# Side-chain swaps in a nanobody against a DUF2845 protein

Target, a DUF2845 domain-containing protein from Alteromonadaceae: MRYFGVLFILFSLTAFAQDTNRVSNIKCKGGWVTSGTSKLEVISYCGQPKYTDVTSGDNMVKSEDLLYTIKRKDYIISFSNGKVVHMGTIK

Starting nanobody (VHH): QVQLQESGGGLVQPGGSLRLSCAASGSDVSGAIVGWYRQAPGKQREPVAISLTNGNLLYAEPVKGRFTISRDNAQNKVYLQMNSLKPEDTAVYYCWLNSDDDDDISWGQGTQVTVSS

Co-folded model of the target and the binder:
């Protein structure tokens, strides 16, 4: 019985299945993160992310997600071309 | 208390080089995220370079390929090597340090870099 193939599918599901409740702002130690904040500003304000995922790497648009845990809440901050375009909480 | 002291700024011609130094005390750079911001006259402070604890280096687009951030954990220092300097690089440069042991980000006083013929 080859159950290891299912394990690889679970890794794909973590990158795909993130569902979030949108927030407009995130308060980090160094300041507020809003739409349009640069990736470098986010990292300087919020520290090292728990996880980084590149969601698209095409020639014209680079998309990334950063995961932060702040006061026991998990946030996903999503970037397009190095600027915040979406922020949300995970339960 | 964490204190950061920048040095190495000055007047340089376009195409020239400068090396900025940042001496840290009260916290170890080896366990912290460190970096450089700059503020040009009439502009908001903007990030330049970040060194993560895992060794990854991040740069703002205008400085990629020209600037290099590095650290000396033994001397508790952070550096910014600036090559191929342009007039638009003229700014006050600030070192900063973000440690999990501290409630606030630490900032230096700044060092002036002027690129002018």
């Amino acid at each position: 019985m080859r159950y290891f193939g299912v394990l690889f599918i679970l890794f794909s599901l973590t990158a795909f299945a993130q569902d979030t409740n949108r927030v407009s702002n995130i308060k980090c130690k160094g300041g507020w993160v809003t739409s349009g904040t640069s990736k470098l500003e986010v990292i300087s304000y919020c520290g090292q992310p728990k996880y980084t995922d590149v969601t698209s790497g095409d020639n014209m648009v680079k998309s990334e997600d950063l995961l932060y845990t702040i006061k026991r809440k998990d946030y996903i901050i999503s970037f397009s071309n190095g600027k915040v375009v979406h922020m949300g909480t995970i339960k | 208390q964490v204190q950061l002291q920048e040095s190495g700024g000055g007047l340089v011609q376009p195409g020239g080089s400068l090396r900025l130094s940042c001496a840290a005390s009260g916290s170890d750079v080896s366990g912290a995220i460190v970096g450089w911001y700059r503020q040009a006259p009439g502009k908001q402070r903007e990030p330049v370079a970040i060194s993560l604890t895992n060794g990854n280096l991040l740069y703002a687009e205008p400085v990629k390929g020209r600037f290099t951030i590095s650290r000396d954990n033994a001397q508790n220092k952070v550096y910014l090597q600036m090559n191929s300097l342009k007039p638009e690089d003229t700014a006050v440069y600030y070192c900063w340090l973000n440690s999990d042991d501290d409630d606030d980000i630490s900032w230096g006083q700044g060092t002036q870099v002027t690129v002018s013929s």

The site on the target comprised a helical stretch (Lys39, Leu40, Glu41 and Ile43 through Cys46) and nearby loop residues (Lys29, Gly30, Ser38, Gly47 and Gln48). The starting nanobody met the helix with its framework, CDR2 and Trp96, reached target Gln48 with CDR1 and CDR2, and laid CDR3 against target Lys29.

All structures and binding changes here were predicted by computation, and none was measured. Each mutant was made from the best design so far, the incumbent, and compared with it. Swaps always refer to the nanobody, which is numbered sequentially rather than by an antibody scheme.

## Mutant 1

The CDR3 swap p.Asp102Ile left predicted binding about the same, and the incumbent stayed. Asp and Ile both made a backbone hydrogen bond to target Lys29. A main-chain bond can survive a change of side chain, and the acidic group apparently added little despite the nearby lysine.

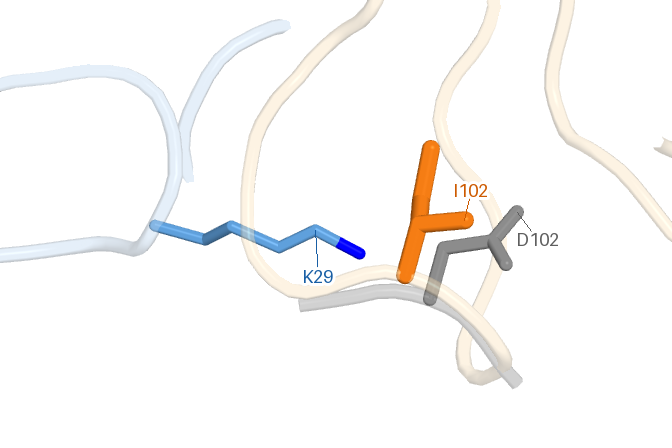
The p.Asp102Ile swap beside target Lys29, with the old side chain gray, the new one orange and target residues blue. The close-ups each come from a single predicted structure, whose polar contacts are dashed; the text follows the consensus of the predictions, so the two can differ.

## Mutant 2

In CDR2, p.Ile50Arg brought a large predicted loss and was discarded. Ile50 had rested against target Leu40 and Ile43, whereas the mutant could not be placed reliably on the target. A long, charged side chain probably suited this hydrophobic patch poorly.

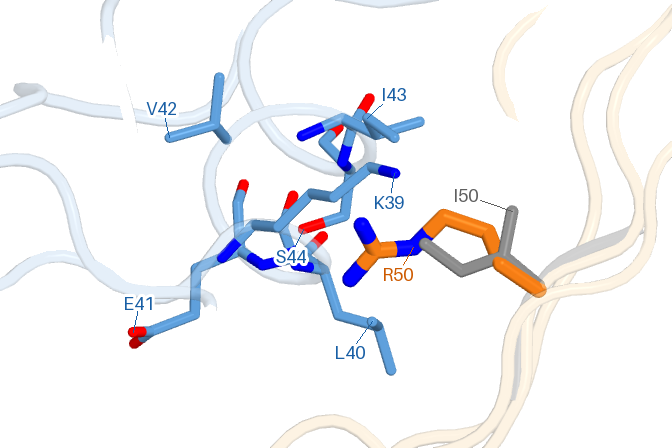
The p.Ile50Arg mutant laid onto the earlier pose, with target Lys39 through Ser44.

## Mutant 3

The pair p.Leu52Val + p.Asp104Thr was predicted to weaken binding greatly and was dropped. Leu52 in CDR2 had only grazed target Ile43 and Gln48, and Asp104 in CDR3 had brushed target Lys29. The mutant had no dependable pose, and those faint contacts did not reveal which swap was responsible.

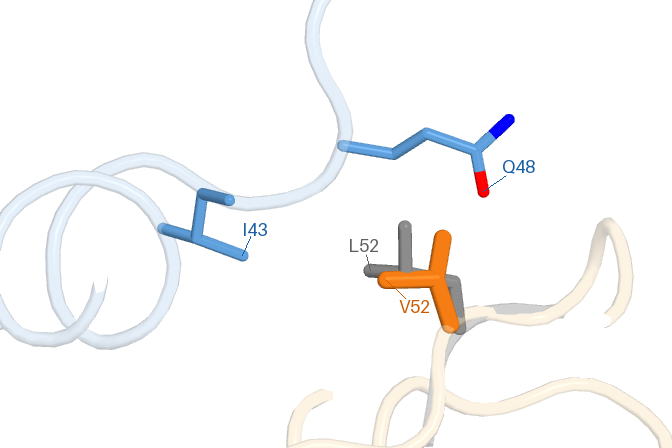
The p.Leu52Val swap with target Ile43 and Gln48.

## Mutant 4

With p.Gly31Lys + p.Asp100Pro came a predicted gain, and both swaps entered the incumbent. Position 31 in CDR1 had no lasting target contact before or after, while position 100 in CDR3 stayed at the fringe of target Lys29. The contacts did not explain the gain. Replacing glycine or introducing proline can stiffen a loop, but neither swap could be credited separately.

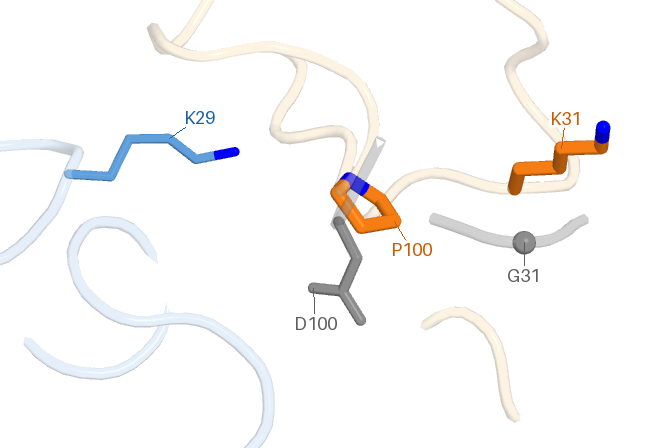
The p.Gly31Lys + p.Asp100Pro swaps, with target Lys29.

## Mutant 5

The CDR2 swap p.Leu52Tyr produced a predicted loss and was not kept. Where leucine had scarcely reached target Ile43 and Gln48, tyrosine pressed against both and against target Pro49. More contact did not mean a better fit, perhaps because the rigid ring was the wrong shape for this spot.

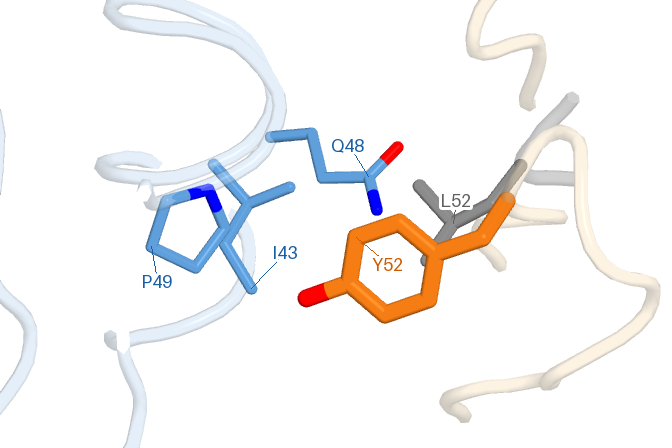
The p.Leu52Tyr swap with target Ile43, Gln48 and Pro49.

## Mutant 6

In CDR1, p.Ile33Val was predicted to strengthen binding and was carried forward. Valine lay against target Gly47 and Gln48, as isoleucine had. The differences appeared in CDR2: relative to the previous incumbent, Leu52 gained packing on target Gln48, and Thr53 gained hydrogen bonds to it, including through the backbone. Removing a single carbon may have let the neighbouring loop settle closer.

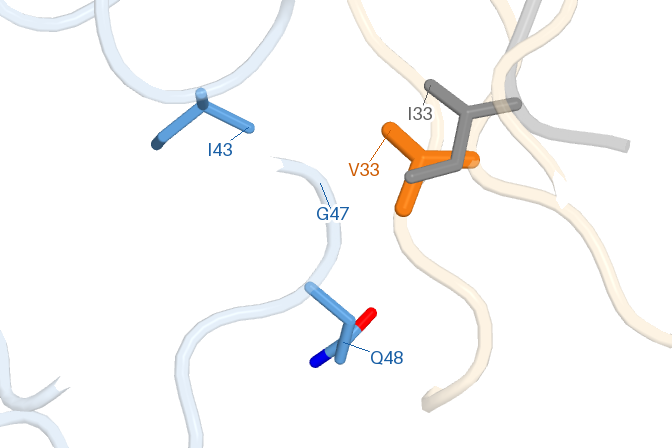
The p.Ile33Val swap with target Ile43, Gly47 and Gln48.

## Mutant 7

Combining p.Val33Ile + p.Trp96Tyr gave a large predicted loss, so the incumbent stood. Ile33 still met target Gly47 and Gln48, and Tyr96 in CDR3 took over tryptophan's packing on target Ser44. Nanobody residues 50, 58 and 98 picked up packing contacts, but Thr53 lost its backbone bond to target Gln48, and Asn98 its bond to the backbone of target Ser44. Undoing the valine probably contributed, leaving tyrosine's share uncertain.

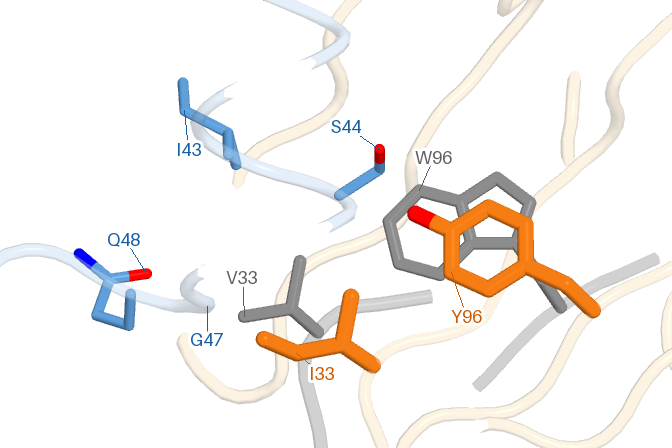
The p.Val33Ile + p.Trp96Tyr swaps with target Ile43, Ser44, Gly47 and Gln48.

## Mutant 8

The double reversion p.Val33Ile + p.Pro100Asp was predicted to weaken binding sharply and was rejected. Ile33 kept the contacts with target Gly47 and Gln48, while Asp100 lacked even proline's light touch on target Lys29. The backbone bond from Thr53 to target Gln48 again vanished as isoleucine returned, consistent with crowding at position 33. The cost of losing proline was not isolated.

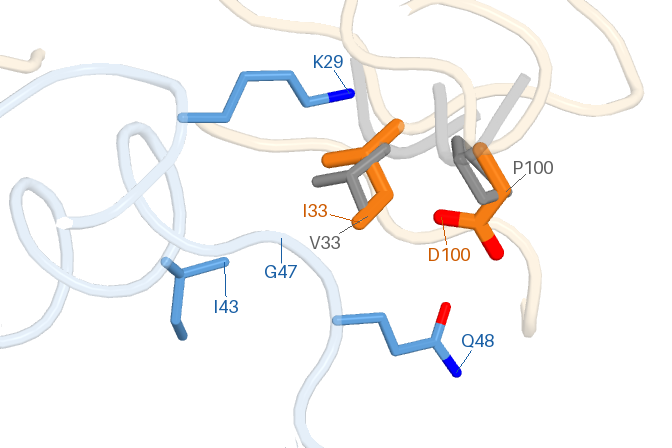
The p.Val33Ile + p.Pro100Asp swaps with target Lys29, Ile43, Gly47 and Gln48.

## Mutant 9

A large predicted loss followed p.Asn98Gln in CDR3, and the incumbent remained. Asn98 had hydrogen-bonded to target Lys29 and to the backbone of target Ser44 and Tyr45. With glutamine, no trustworthy pose emerged. The amide was the same, but an extra methylene probably carried it past its partners.

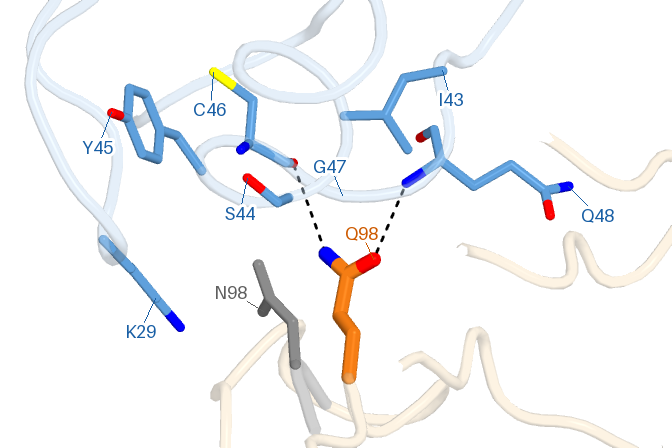
The p.Asn98Gln swap with target Lys29 and Ile43 through Gln48.

## Mutant 10

The mutant p.Leu58Trp + p.Asp102Met showed a steep predicted loss and was set aside. Leu58 in CDR2 had skimmed target Lys39, Leu40 and Ile43, and Asp102 had made its backbone bond to target Lys29. The new complex could not be modelled with confidence. Since position 102 had tolerated isoleucine, the bulky tryptophan was the likelier cause, though it was not tested alone.

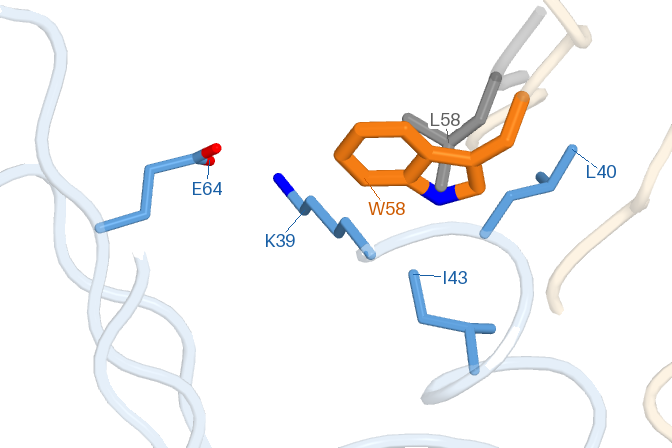
The p.Leu58Trp swap with target Lys39, Leu40, Ile43 and Glu64.

## Mutant 11

Predicted binding was essentially unchanged by p.Leu58Ile, which was not adopted. Isoleucine packed against target Leu40, replacing leucine's glancing contacts with target Lys39, Leu40 and Ile43. This edge of the interface seemed to accept either aliphatic shape.

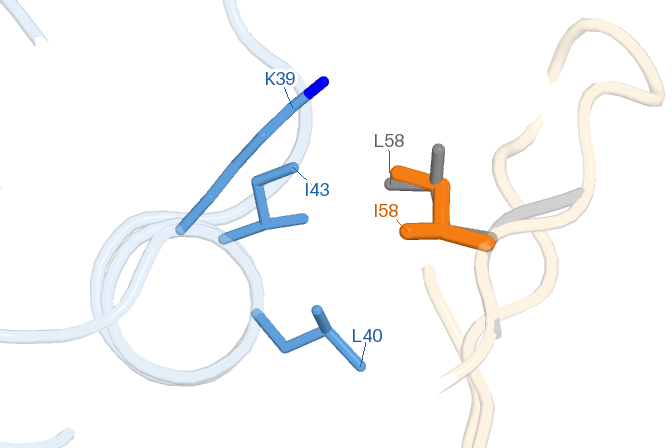
The p.Leu58Ile swap with target Lys39, Leu40 and Ile43.

## Mutant 12

The CDR2 swap p.Tyr59Phe was neutral for predicted binding, and the incumbent was retained. Either ring made only marginal contact with target Leu40, suggesting that the tyrosine hydroxyl did little at the interface.

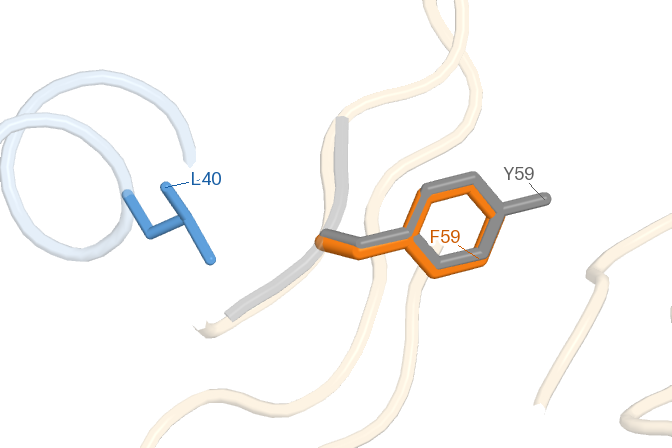
The p.Tyr59Phe swap with target Leu40.

## Mutant 13

Together, p.Leu58Tyr + p.Asn98Asp were predicted to weaken binding, and neither was kept. Tyr58 packed against target Lys39, Leu40 and Ile43, which leucine had only skimmed. Asp98 formed a salt bridge with target Lys29 but lacked asparagine's bonds to the backbone of target Ser44 and Tyr45, plausibly because a carboxylate cannot donate hydrogen bonds.

Elsewhere, Ile50 gained contact with target Ser44 and Asn54 with target Gln48, while Val33 came away from target Gly47 and Gln48. Either swap could have driven this rearrangement.

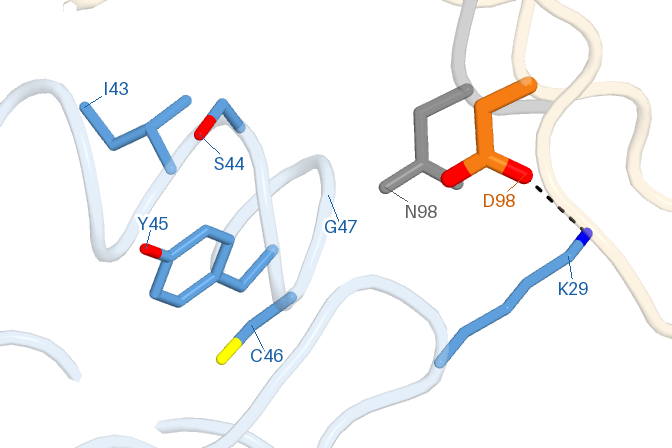
The p.Asn98Asp swap with target Lys29 and Ile43 through Gly47.

## Mutant 14

In CDR3, p.Ile105Val yielded a predicted gain and joined the incumbent. Isoleucine had lain against target Gly30 and Tyr45, whereas valine lay against target Lys29 and Gly30. The shorter side chain may have fitted this loop more snugly while keeping a nonpolar surface.

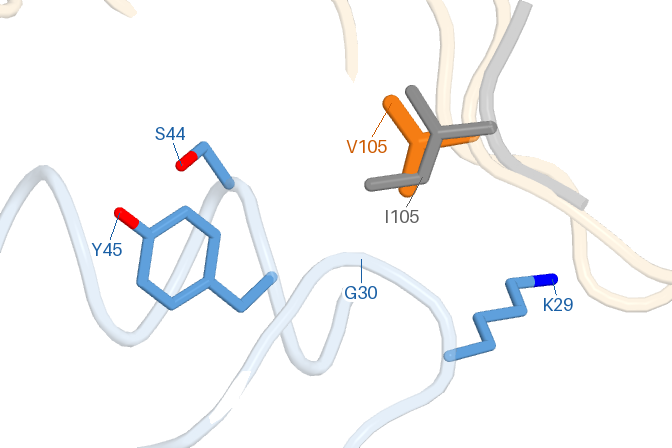
The p.Ile105Val swap with target Lys29, Gly30, Ser44 and Tyr45.

## Mutant 15

The CDR1 swap p.Val33Leu caused a large predicted loss and was discarded. Leucine still reached target Gly47 and Gln48, but Leu52 lost its packing on target Gln48 and Thr53 its backbone bond to that residue. Asn98 also lost its bond to the backbone of target Tyr45. Like isoleucine, leucine seemed large enough to hold neighbouring residues off the target.

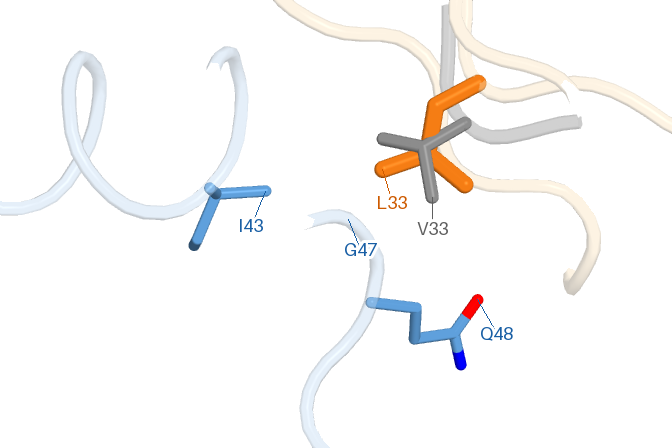
The p.Val33Leu swap with target Ile43, Gly47 and Gln48.

## Mutant 16

On its own, p.Leu52Val was predicted to weaken binding severely, so leucine stayed. Both residues packed against target Gln48, and the contacts offered no explanation. The swap may also have accounted for much of the loss in mutant 3. With tyrosine disfavored too, position 52 appeared to need leucine's particular size and shape.

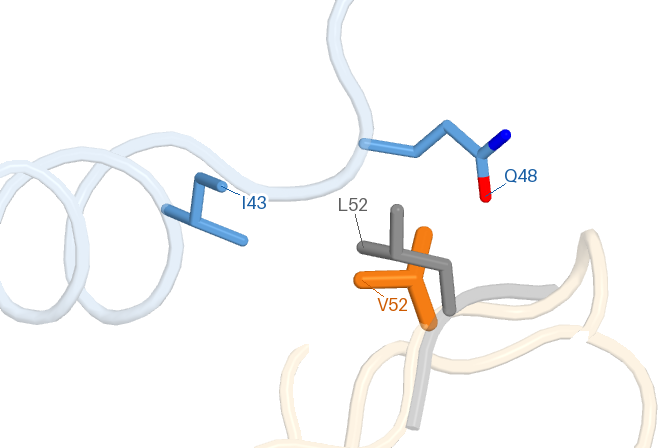
The p.Leu52Val swap with target Ile43 and Gln48.

## Mutant 17

The pair p.Val33Leu + p.Val105Ile registered a predicted loss and did not displace the incumbent. Position 33 still met target Gly47 and Gln48, and position 105 still met target Lys29 and Gly30. As in mutant 15, Leu52 left target Gln48 and Asn98 lost its bond to the backbone of target Tyr45, although Thr53 kept its bonds. The loss was milder than with Leu33 alone, so the two effects did not seem simply to add.

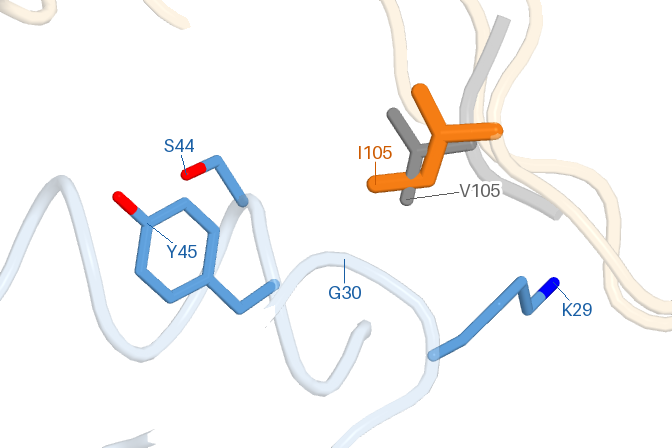
The p.Val105Ile swap with target Lys29, Gly30, Ser44 and Tyr45.

## Mutant 18

For p.Val105Ser the predicted loss was large, and valine was retained. Val105 had packed against target Lys29 and Gly30, while the serine mutant had no reliable placement. Trimming isoleucine had helped, but a still smaller, polar residue probably removed needed nonpolar surface.

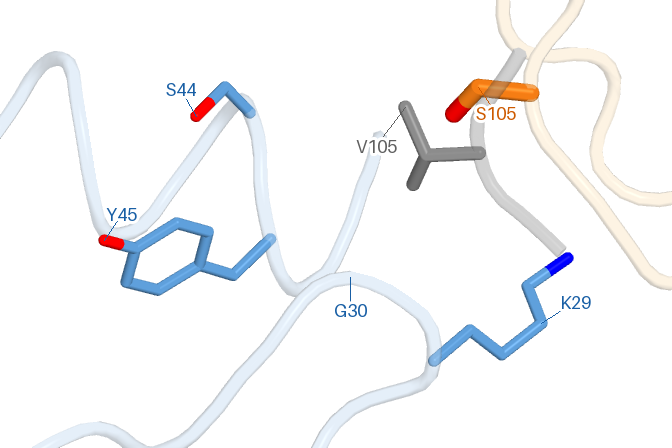
The p.Val105Ser swap with target Lys29, Gly30, Ser44 and Tyr45.

## Mutant 19

The swaps p.Thr53Pro + p.Ser99Glu were predicted to weaken binding and were dropped. Glu99 in CDR3 preserved serine's backbone bond to target Lys29. Pro53 in CDR2 merely packed against target Gln48, to which threonine had hydrogen-bonded, and Leu52 lost its contact there. Proline has neither a hydroxyl nor a backbone NH, making it the likelier cause, though the swaps were not separated.

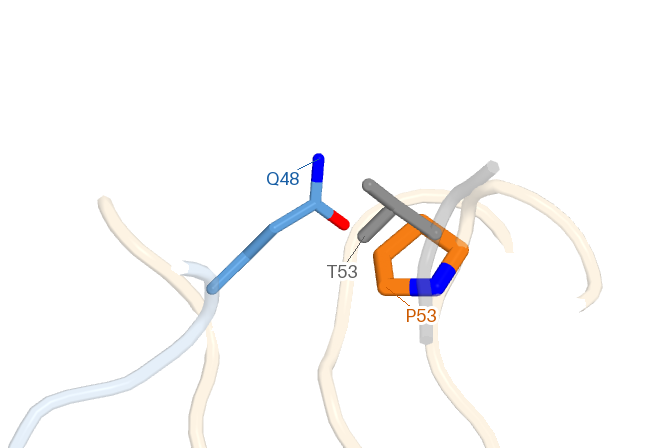
The p.Thr53Pro swap with target Gln48.

## The final design

The best design was mutant 14, carrying p.Gly31Lys + p.Ile33Val + p.Asp100Pro + p.Ile105Val. It showed a large predicted gain over the start and had a confidently modelled interface.

Final nanobody: QVQLQESGGGLVQPGGSLRLSCAASGSDVSKAVVGWYRQAPGKQREPVAISLTNGNLLYAEPVKGRFTISRDNAQNKVYLQMNSLKPEDTAVYYCWLNSPDDDDVSWGQGTQVTVSS

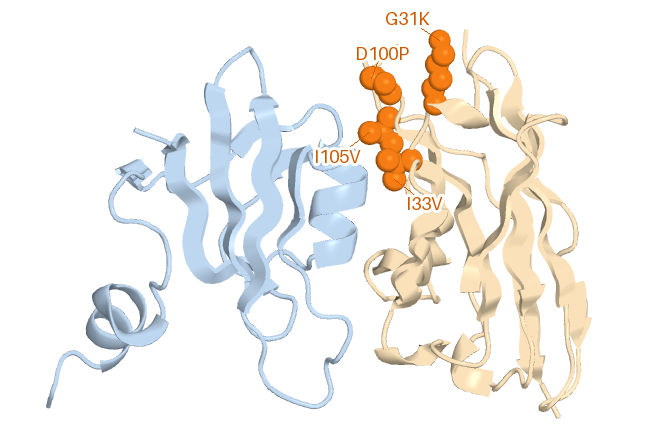
The final complex, with the target pale blue, the nanobody pale orange and side chains that differ from the start as orange spheres.

## What this target wants from a binder

Along the target helix, the predictions favored hydrophobic Ile50 against target Leu40 and Ile43, and rejected arginine there. Nanobody Pro47 covered target Leu40 and Glu41, while Tyr37 and Trp96 met target Ser44, though none of these three was changed alone.

Around target Gly47 and Gln48, the favored arrangement was a compact Val33, with Leu52 packing and Thr53 hydrogen-bonding beside it. The predictions argued against isoleucine or leucine at 33, valine or tyrosine at 52 and, less certainly, proline at 53.

Near target Lys29, they favored the short, neutral amide of Asn98, which linked that lysine to the helix backbone, and a small nonpolar Val105. Glutamine at 98 and serine at 105 were best avoided. Nanobody residues 99 and 102 bonded through the backbone, and Lys31 and Pro100 were favored as a pair despite having little target contact.

Peripheral positions 58 and 59 tolerated conservative swaps, but both mutants with an aromatic residue at 58, each carrying a second swap, showed predicted losses. Overall, the predictions favored closely fitted side chains that preserved the hydrogen bonds to target Gln48 and the helix backbone over bulkier ones that simply touched more of the target.